A nanobody against a lipocalin-like domain-containing protein

Target sequence: MSLDDKRAQISAMFYLSIDDADIDDCLGVSSISVSGNWIDFNISKCELKETRSAPGELVQQELSATCTDSSEANESFIREQCDGYGLLRIDYSNGERKVVGTDKNPVQLSIERSGSPVAITLSLKRSSAEFSKFLKSF

Starting nanobody sequence, numbered sequentially along the chain: QVQLQESGGGLVQAGGSLRLSCAASGNDVSLYSAGWYRQAPGKEREFVAAIYGYSGINYADSVKGRFTISRDNAKNTVYLQMNSLKPEDTAVYYCASLQSDYWGQGTQVTVSS

Modelled complex:
Amino acid sequence: MSLDDKRAQISAMFYLSIDDADIDDCLGVSSISVSGNWIDFNISKCELKETRSAPGELVQQELSATCTDSSEANESFIREQCDGYGLLRIDYSNGERKVVGTDKNPVQLSIERSGSPVAITLSLKRSSAEFSKFLKSF
Amino acid sequence: QVQLQESGGGLVQAGGSLRLSCAASGNDVSLYSAGWYRQAPGKEREFVAAIYGYSGINYADSVKGRFTISRDNAKNTVYLQMNSLKPEDTAVYYCASLQSDYWGQGTQVTVSS
Repeated sequence: MSLDDKRAQISAMFYLSIDDADIDDCLGVSSISVSGNWIDFNISKCELKETRSAPGELVQQELSATCTDSSEANESFIREQCDGYGLLRIDYSNGERKVVGTDKNPVQLSIERSGSPVAITLSLKRSSAEFSKFLKSF
Repeated sequence: QVQLQESGGGLVQAGGSLRLSCAASGNDVSLYSAGWYRQAPGKEREFVAAIYGYSGINYADSVKGRFTISRDNAKNTVYLQMNSLKPEDTAVYYCASLQSDYWGQGTQVTVSS
């Protein structure tokens, strides 16, 4: 059995409003530079699916995340962040950090309070010219 | 002025242990989500370990079982306990605040055979 069979899991999801971000991005480059103070949404579960059906087609990006802190204060805080547009940072268990969205095509999250027990669900479904990019370090 | 300062590096024989510390010198830098990275000469920087505020701890496969990351919130300090050190662990080790993208200047760890 190869040690490489183990898939990386999503460990954390951060958000940064486009209004608070300093972004350096080039089309066709697989990495992106983003400076700013990322907000940790304290997710308990997150899945990101990115699919391009054929060469030349757009990438379909689907994300769902769950935050179990359903307090009024946390829900209001998250709703305020989700009213605008921004970038998502997805930190994986193997240390990879990927960014969904760019300054030219930022994301907006949908928020729902639901479930049993009650939790906050964050989601998006969008099209993008490119897959999510690796966050540059240094 | 805000800085992250690593300490605890040095020269150690293979099989030995070191404990690295990372402290913020300013008031506004949180190490609630923090990470350790390392860079050996001629290599790209690589992930070592991360600790996230409400949740998990992640380790690179190469250090699992040997290294332990921990955090002291009262001291705003993150630690990396490194056991069973190998020559391939030789590198400059960098601490980072994962929320604010602040990085320390690094501490040298050298493991001799």

All structures and changes in binding described here were computational predictions, and none was confirmed by measurement.

Trial 1. Gly56→Asn was predicted to disfavor complex formation. This CDR2 glycine had no consistent contact with the target, and the variant could not be placed reliably, so contacts did not explain the loss. The loop may have needed glycine's small size or backbone freedom. The starting design remained the parent sequence.

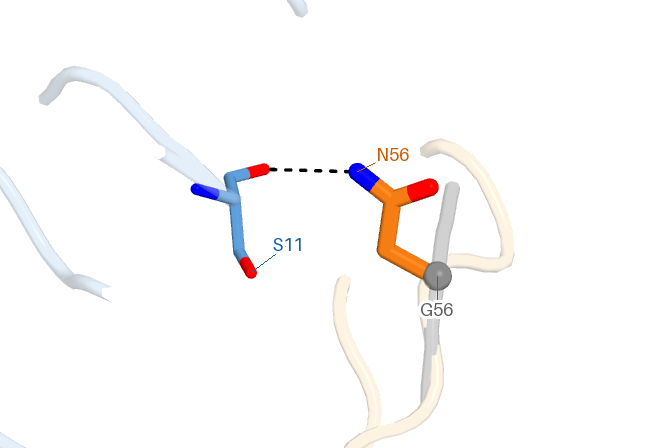
Gly56→Asn with target Ser11, showing the old side chain in gray, the new one in orange and target residues in blue. Throughout, dashed lines are the polar contacts of just the one model drawn; only those that persist from model to model count as bonds in the text.

Trial 2. With Ser33→Asn/Asn58→Gly/Asp101→Glu, predicted binding improved. In CDR1, Ser33 had only grazed target Phe14 and Asp40, whereas Asn33 rested against the first and hydrogen-bonded to the second. In CDR2, Gly58 gave up a hydrogen bond to target Ser11 and most of the contact with Ser93. In CDR3, Asp101 had brushed target Val34 and Arg97, but the longer Glu101 formed salt bridges with Arg89 and Arg97 and lay against Phe138.

The binder also shifted. Its Tyr59 gained a backbone hydrogen bond with target Ser93, its Ala96 met Phe138 and its Gln99 met Phe14. Gln99 lost a backbone-to-backbone bond with target Trp38, and Ser100 lost a bond to target Asn37. No single substitution could be credited, and all three entered the parent sequence.

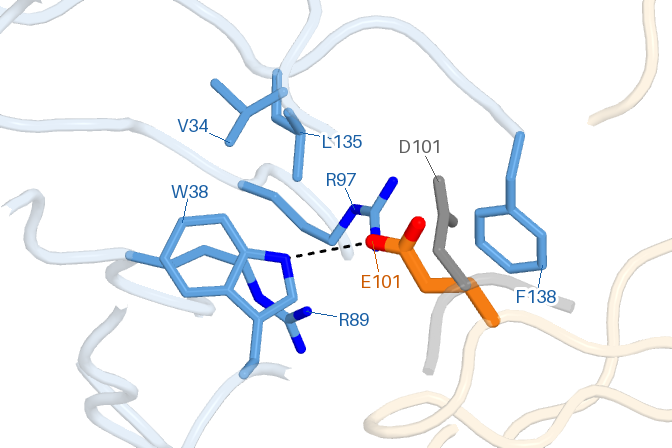
Asp101→Glu with target Val34, Trp38, Arg89, Arg97, Leu135 and Phe138.

Trial 3. The Leu98→Glu variant was expected to bind much more weakly than the parent sequence. Leu98, in CDR3, had hydrogen-bonded to target Arg89 through its backbone, and the variant had no dependable docking position. A nearby arginine was evidently not enough to make an acid welcome. Leucine's nonpolar side chain may have supported the loop shape that presented this backbone. Leu98 was kept.

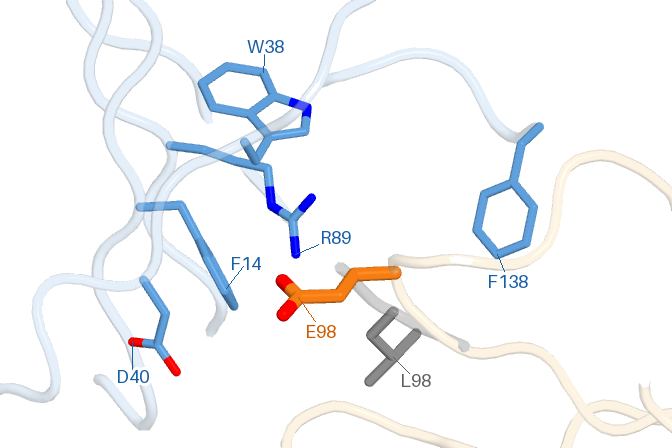
Leu98→Glu overlaid on the parent pose, with target Phe14, Trp38, Asp40, Arg89 and Phe138.

Trial 4. Once the binder acquired Tyr32→Leu/Tyr52→Asn/Leu98→Gly, the modelled complex was far less stable, and its geometry was uncertain. Tyr32 in CDR1 had only skimmed target Asp40 and Asn42, but Tyr52 in CDR2 had covered Ser11, Ala12, Phe14 and Asp91 and hydrogen-bonded to Asp91. Asparagine could hardly span that surface, and glycine may have loosened the backbone that bonded to target Arg89. Their effects were inseparable, and none was retained.

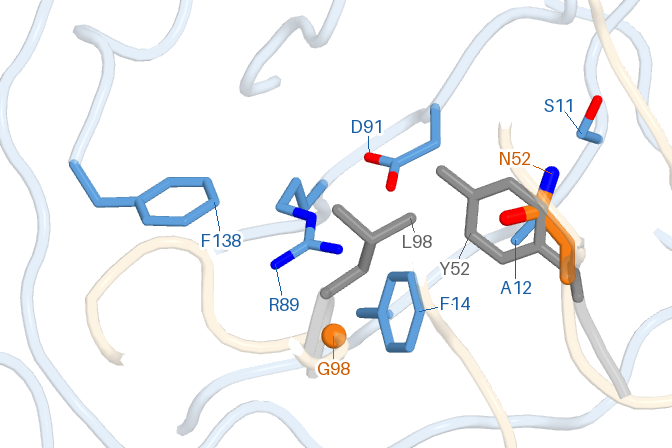
Tyr52→Asn/Leu98→Gly overlaid on the parent pose, with target Ser11, Ala12, Phe14, Arg89, Asp91 and Phe138.

Trial 5. Gly56→Asp was predicted to strongly disfavor complex formation. Again no stable target contact was at stake, yet no credible binding mode emerged. With both a neutral and an acidic replacement faring poorly, the likelier problem was the loss of glycine itself. The parent sequence stood.

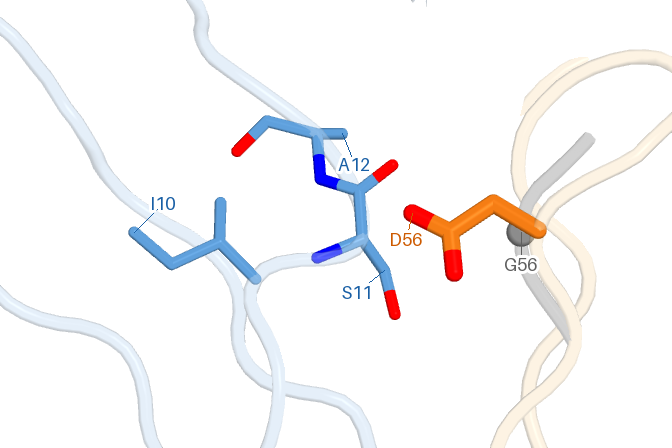
Gly56→Asp overlaid on the parent pose, with target Ile10, Ser11 and Ala12.

Trial 6. For Tyr54→Lys, computed binding became much worse. This CDR2 tyrosine had lain against target Asn42 in the starting design but had no persistent contact in the parent sequence. The lysine variant could not be positioned with confidence, leaving the loss unexplained by contacts. It was discarded.

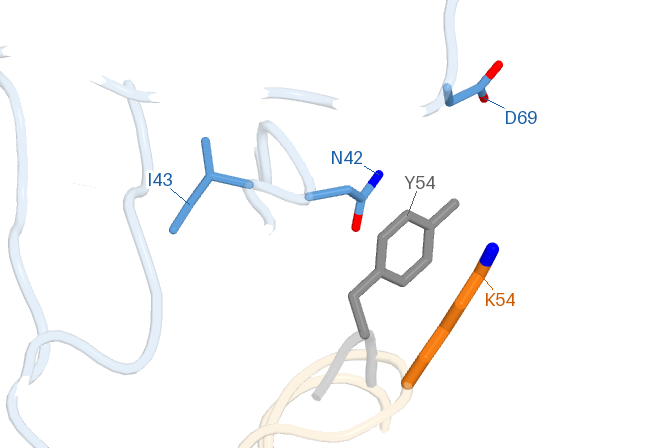
Tyr54→Lys overlaid on the parent pose, with target Asn42, Ile43 and Asp69.

Trial 7. The Leu98→Glu/Gln99→Arg variant was expected to bind far more weakly than the parent sequence. Leu98 had supplied the backbone bond to target Arg89, while Gln99 had leaned on Phe14 and hydrogen-bonded to the backbone of Trp38. No trustworthy pose remained. Since Glu98 had been damaging alone, the result showed only that Arg99 did not rescue it. Neither was kept.

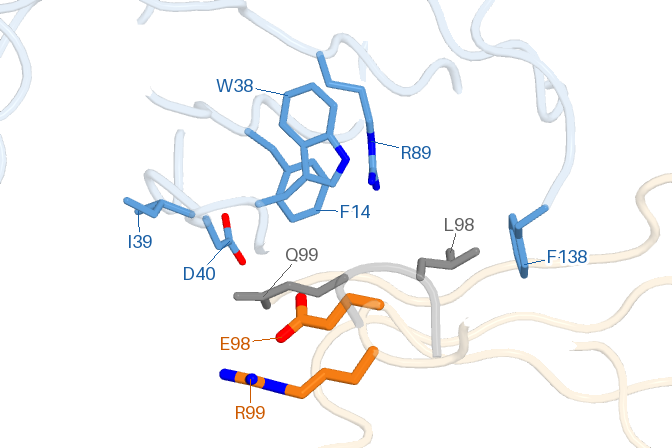
Leu98→Glu/Gln99→Arg overlaid on the parent pose, with target Phe14, Trp38, Ile39, Asp40, Arg89 and Phe138.

Trial 8. With Asn33→Ser/Tyr52→Arg/Tyr59→Met in the binder, the predicted complex was much less stable and had no well-defined arrangement. The substitutions put at risk Asn33's contacts with target Phe14 and Asp40, Tyr52's broad footprint, and Tyr59's backbone bond to target Ser93. Arginine could in principle have paired with target Asp91, but a flexible, charged chain was probably a poor stand-in for a flat ring. The cause was not isolated, and the parent sequence was unchanged.

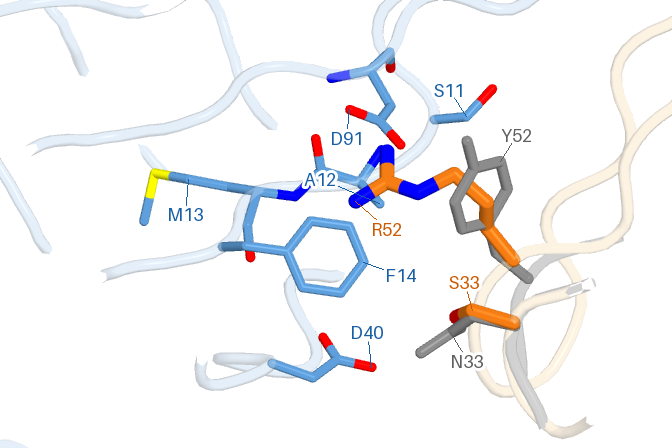
Tyr52→Arg/Asn33→Ser overlaid on the parent pose, with target Ser11, Ala12, Met13, Phe14, Asp40 and Asp91.

Trial 9. Tyr52→Arg/Gly58→Pro was predicted to disfavor complex formation heavily, and the binder's placement was unresolved. The ring that covered target Ser11, Ala12, Phe14 and Asp91 was again removed, while Gly58, in slight contact with target Ser93, became a rigid residue. Either could have disturbed CDR2, and both were dropped.

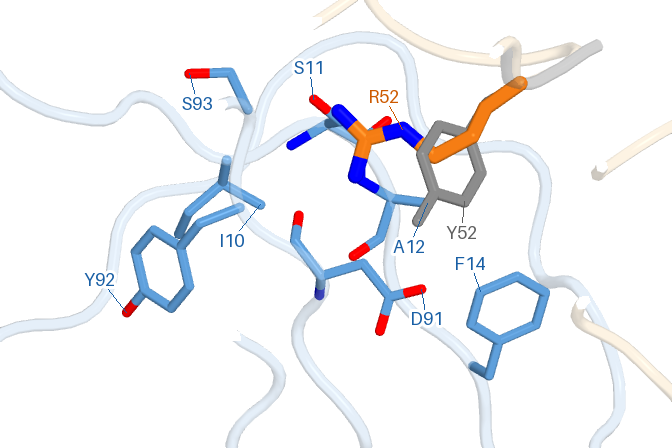
Tyr52→Arg overlaid on the parent pose, with target residues including Ser11, Ala12, Phe14 and Asp91.

Trial 10. For Gln99→Thr, predicted binding became much better. Threonine preserved the contact with target Phe14 but gave up glutamine's hydrogen bond to the Trp38 backbone. Framework Trp103 of the binder gained a hydrogen bond to the backbone of target Phe138. A compact, branched side chain may have fitted against Phe14 with less loss of flexibility and let CDR3 settle, outweighing the lost bond. Thr99 joined the parent sequence.

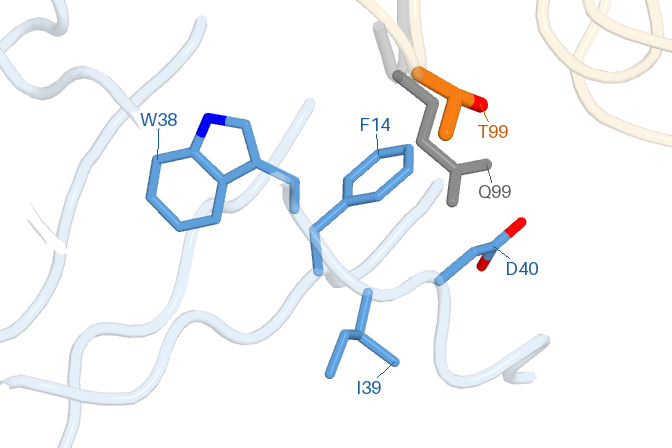
Gln99→Thr with target Phe14, Trp38, Ile39 and Asp40.

Trial 11. The Tyr32→Ala/Tyr59→Pro variant was expected to bind about as tightly as the parent sequence. Ala32 lost tyrosine's faint contacts with target Asp40 and Asn42. Pro59 sat against target Ser93, which Tyr59 by then only grazed. Both rings seemed dispensable, although a small gain and loss might have cancelled. Neither substitution was carried forward.

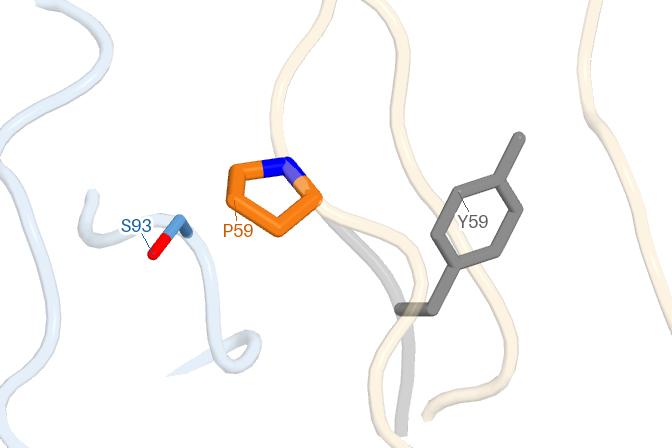
Tyr59→Pro with target Ser93, the old binder overlaid on the new pose.

Trial 12. When the binder acquired Tyr54→Asn/Ser100→Asp, the modelled complex was more stable. Where Tyr54 had made no lasting contact, Asn54 nestled against target Asn42 and hydrogen-bonded to its backbone. A short, neutral amide plausibly suited this target loop better than a bulky ring or the long, charged lysine. Position 100 in CDR3 had no regular contact before or after. The contacts therefore pointed to Asn54, but it was not tested alone, and both substitutions entered the parent sequence.

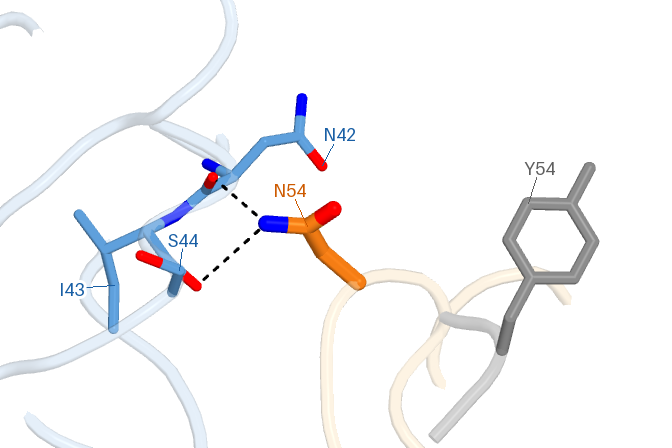
Tyr54→Asn with target Asn42, Ile43 and Ser44, the old binder overlaid on the new pose.

Trial 13. Glu101→Asp was predicted to greatly disfavor complex formation. Glu101 had bridged target Arg89 and Arg97, hydrogen-bonded to Trp38 and pressed against Trp38 and Phe138. Aspartate, one methylene shorter, kept only the Arg97 salt bridge. The binder moved, bringing its framework Arg45 against target Phe138, while Asn54 lost its hold on target Asn42 and Ser55 lost a hydrogen bond to the backbone of target Ser11. With charge unchanged, reach appeared decisive. Glu101 stayed.

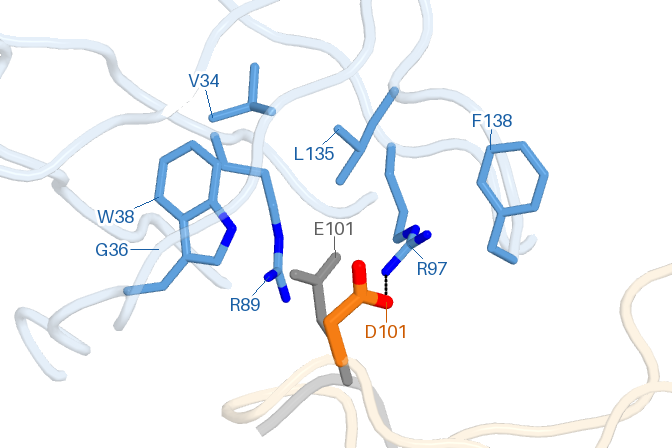
Glu101→Asp with target residues including Trp38, Arg89, Arg97 and Phe138.

Trial 14. With Tyr59→Phe/Thr99→Leu/Tyr102→Ala, computed binding worsened sharply. The binder's Tyr59 and Tyr102 had lightly touched target Ser93 and Phe138, respectively, and Thr99 had rested on Phe14. None of the replacements held a steady contact. The pose changed, and the bonds from Asn54 and Ser55 to the target backbone disappeared. Leucine may have been too bulky beside Phe14, but its role was not isolated. The parent sequence was retained.

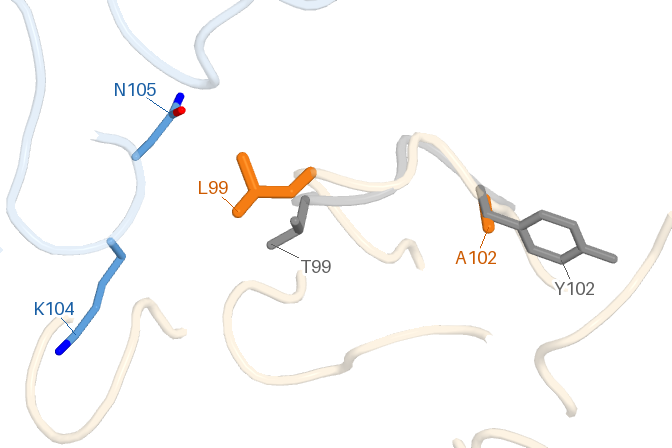
Thr99→Leu/Tyr102→Ala with target Lys104 and Asn105, the old binder overlaid on the new pose.

Trial 15. The Ser55→Ile/Gly58→Phe/Thr99→Ser variant was expected to bind much more weakly than the parent sequence, and it gave no reliable pose. Isoleucine lacked the hydroxyl that had bonded to the backbone of target Ser11, phenylalanine added bulk near Ser93, and serine offered less surface to Phe14. Any of these could have contributed, and none was adopted.

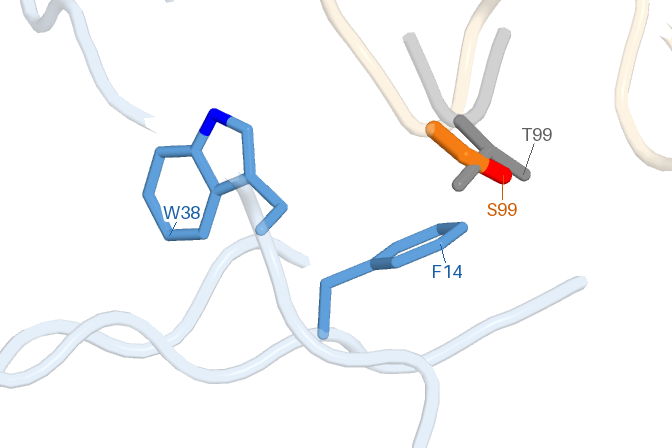
Thr99→Ser with target Phe14 and Trp38.

Trial 16. With Thr99→Ser alone, the predicted complex was far less stable. Threonine had sat firmly against target Phe14, whereas serine only brushed Phe14 and Trp38, and the binder's Ser55 lost its bond to target Ser11. The two side chains differ by one methyl group, which suggested that threonine's nonpolar branch mattered and that smallness alone was insufficient. Thr99 was kept.

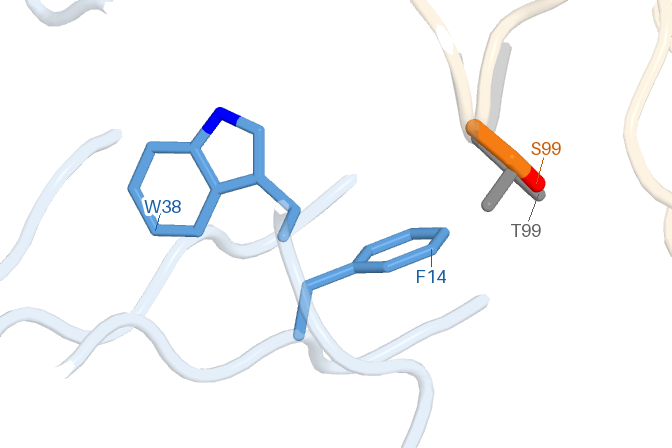
Thr99→Ser with target Phe14 and Trp38.

Trial 17. Gly58→Pro was predicted to disfavor complex formation markedly. Proline made fuller contact with target Ser93 than glycine had, and the binder's Asn33 regained contact with target Phe14, so the contacts did not account for the loss. Proline restricts the backbone and lacks an amide hydrogen, which may have strained this end of CDR2. The parent sequence kept Gly58.

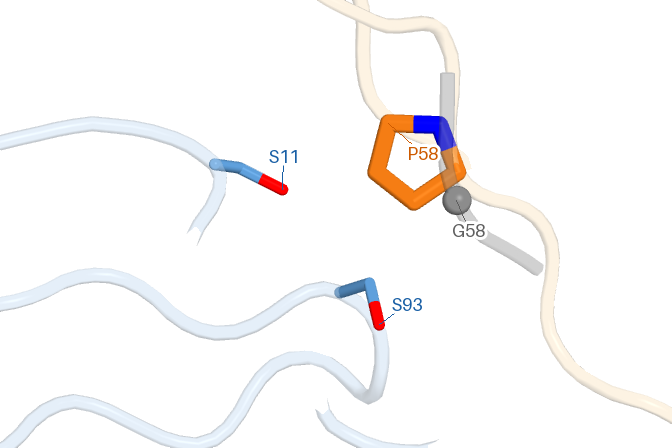
Gly58→Pro with target Ser11 and Ser93.

Trial 18. For Tyr52→Trp/Ser55→Asp/Thr99→His, predicted binding became much worse. Trp52 preserved tyrosine's contacts with target Ser11, Ala12 and Asp91, including the hydrogen bond, but traded Phe14 for Ser93. Asp55 lost the bond to the Ser11 backbone, while His99 still met Phe14. The binder shifted, pulling Asn54 off target Asn42 and ending Glu101's close packing with target Trp38. The larger rings may have displaced it, though no substitution could be singled out. None was kept.

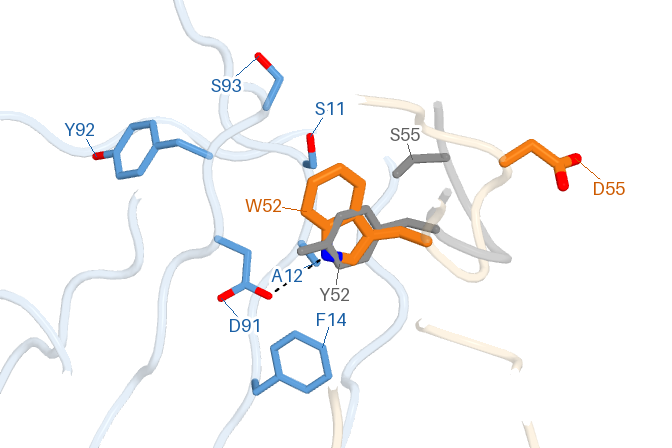
Tyr52→Trp/Ser55→Asp with target Ser11, Ala12, Phe14, Asp91, Tyr92 and Ser93.

The best design overall came from trial 12 and carried Ser33→Asn/Tyr54→Asn/Asn58→Gly/Gln99→Thr/Ser100→Asp/Asp101→Glu. It was predicted to bind far better than the starting design, with a confidently modelled interface.

Final sequence: QVQLQESGGGLVQAGGSLRLSCAASGNDVSLYNAGWYRQAPGKEREFVAAIYGNSGIGYADSVKGRFTISRDNAKNTVYLQMNSLKPEDTAVYYCASLTDEYWGQGTQVTVSS

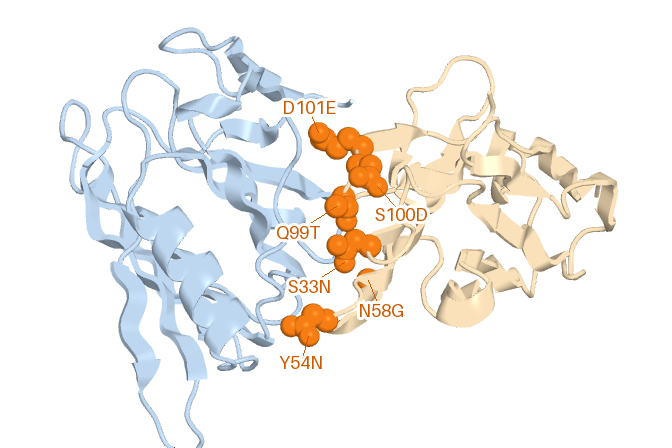
The whole final complex, with the target in pale blue, the binder in pale orange and the side chains that differ from the start as orange spheres.

The predictions favored a binder whose side chains fitted this target closely in length and shape. The clearest requirements lay in CDR3. Position 101 needed an acid long enough to reach both target Arg89 and Arg97 while lying against Trp38 and Phe138. Position 99 favored compact, branched threonine against target Phe14, and Leu98 presented its backbone to target Arg89. The binder's Ala96 and Trp103 also gathered around target Phe138.

In CDR2, the favored design used Tyr52 to cover target Ser11, Ala12 and Phe14 and bond to Asp91. Every variant that replaced it fared poorly, although each carried other substitutions. Short, neutral polar side chains, Asn54 and Ser55, bonded to the target backbone at Asn42 and Ser11. Elsewhere, the binder's Asn33 bonded to target Asp40, and its framework Phe47 lay against target Asn94 and Gly95. The tyrosines at binder positions 32 and 59 appeared replaceable.

The predictions argued against Asn or Asp in place of Gly56, Pro at 58, Lys at 54, Glu at 98, Ser at 99 and Asp at 101. They favored preserving the CDR2 and CDR3 contacts together, because losing a single carbon at position 99 or 101 was enough to break modelled hydrogen bonds in the other loop.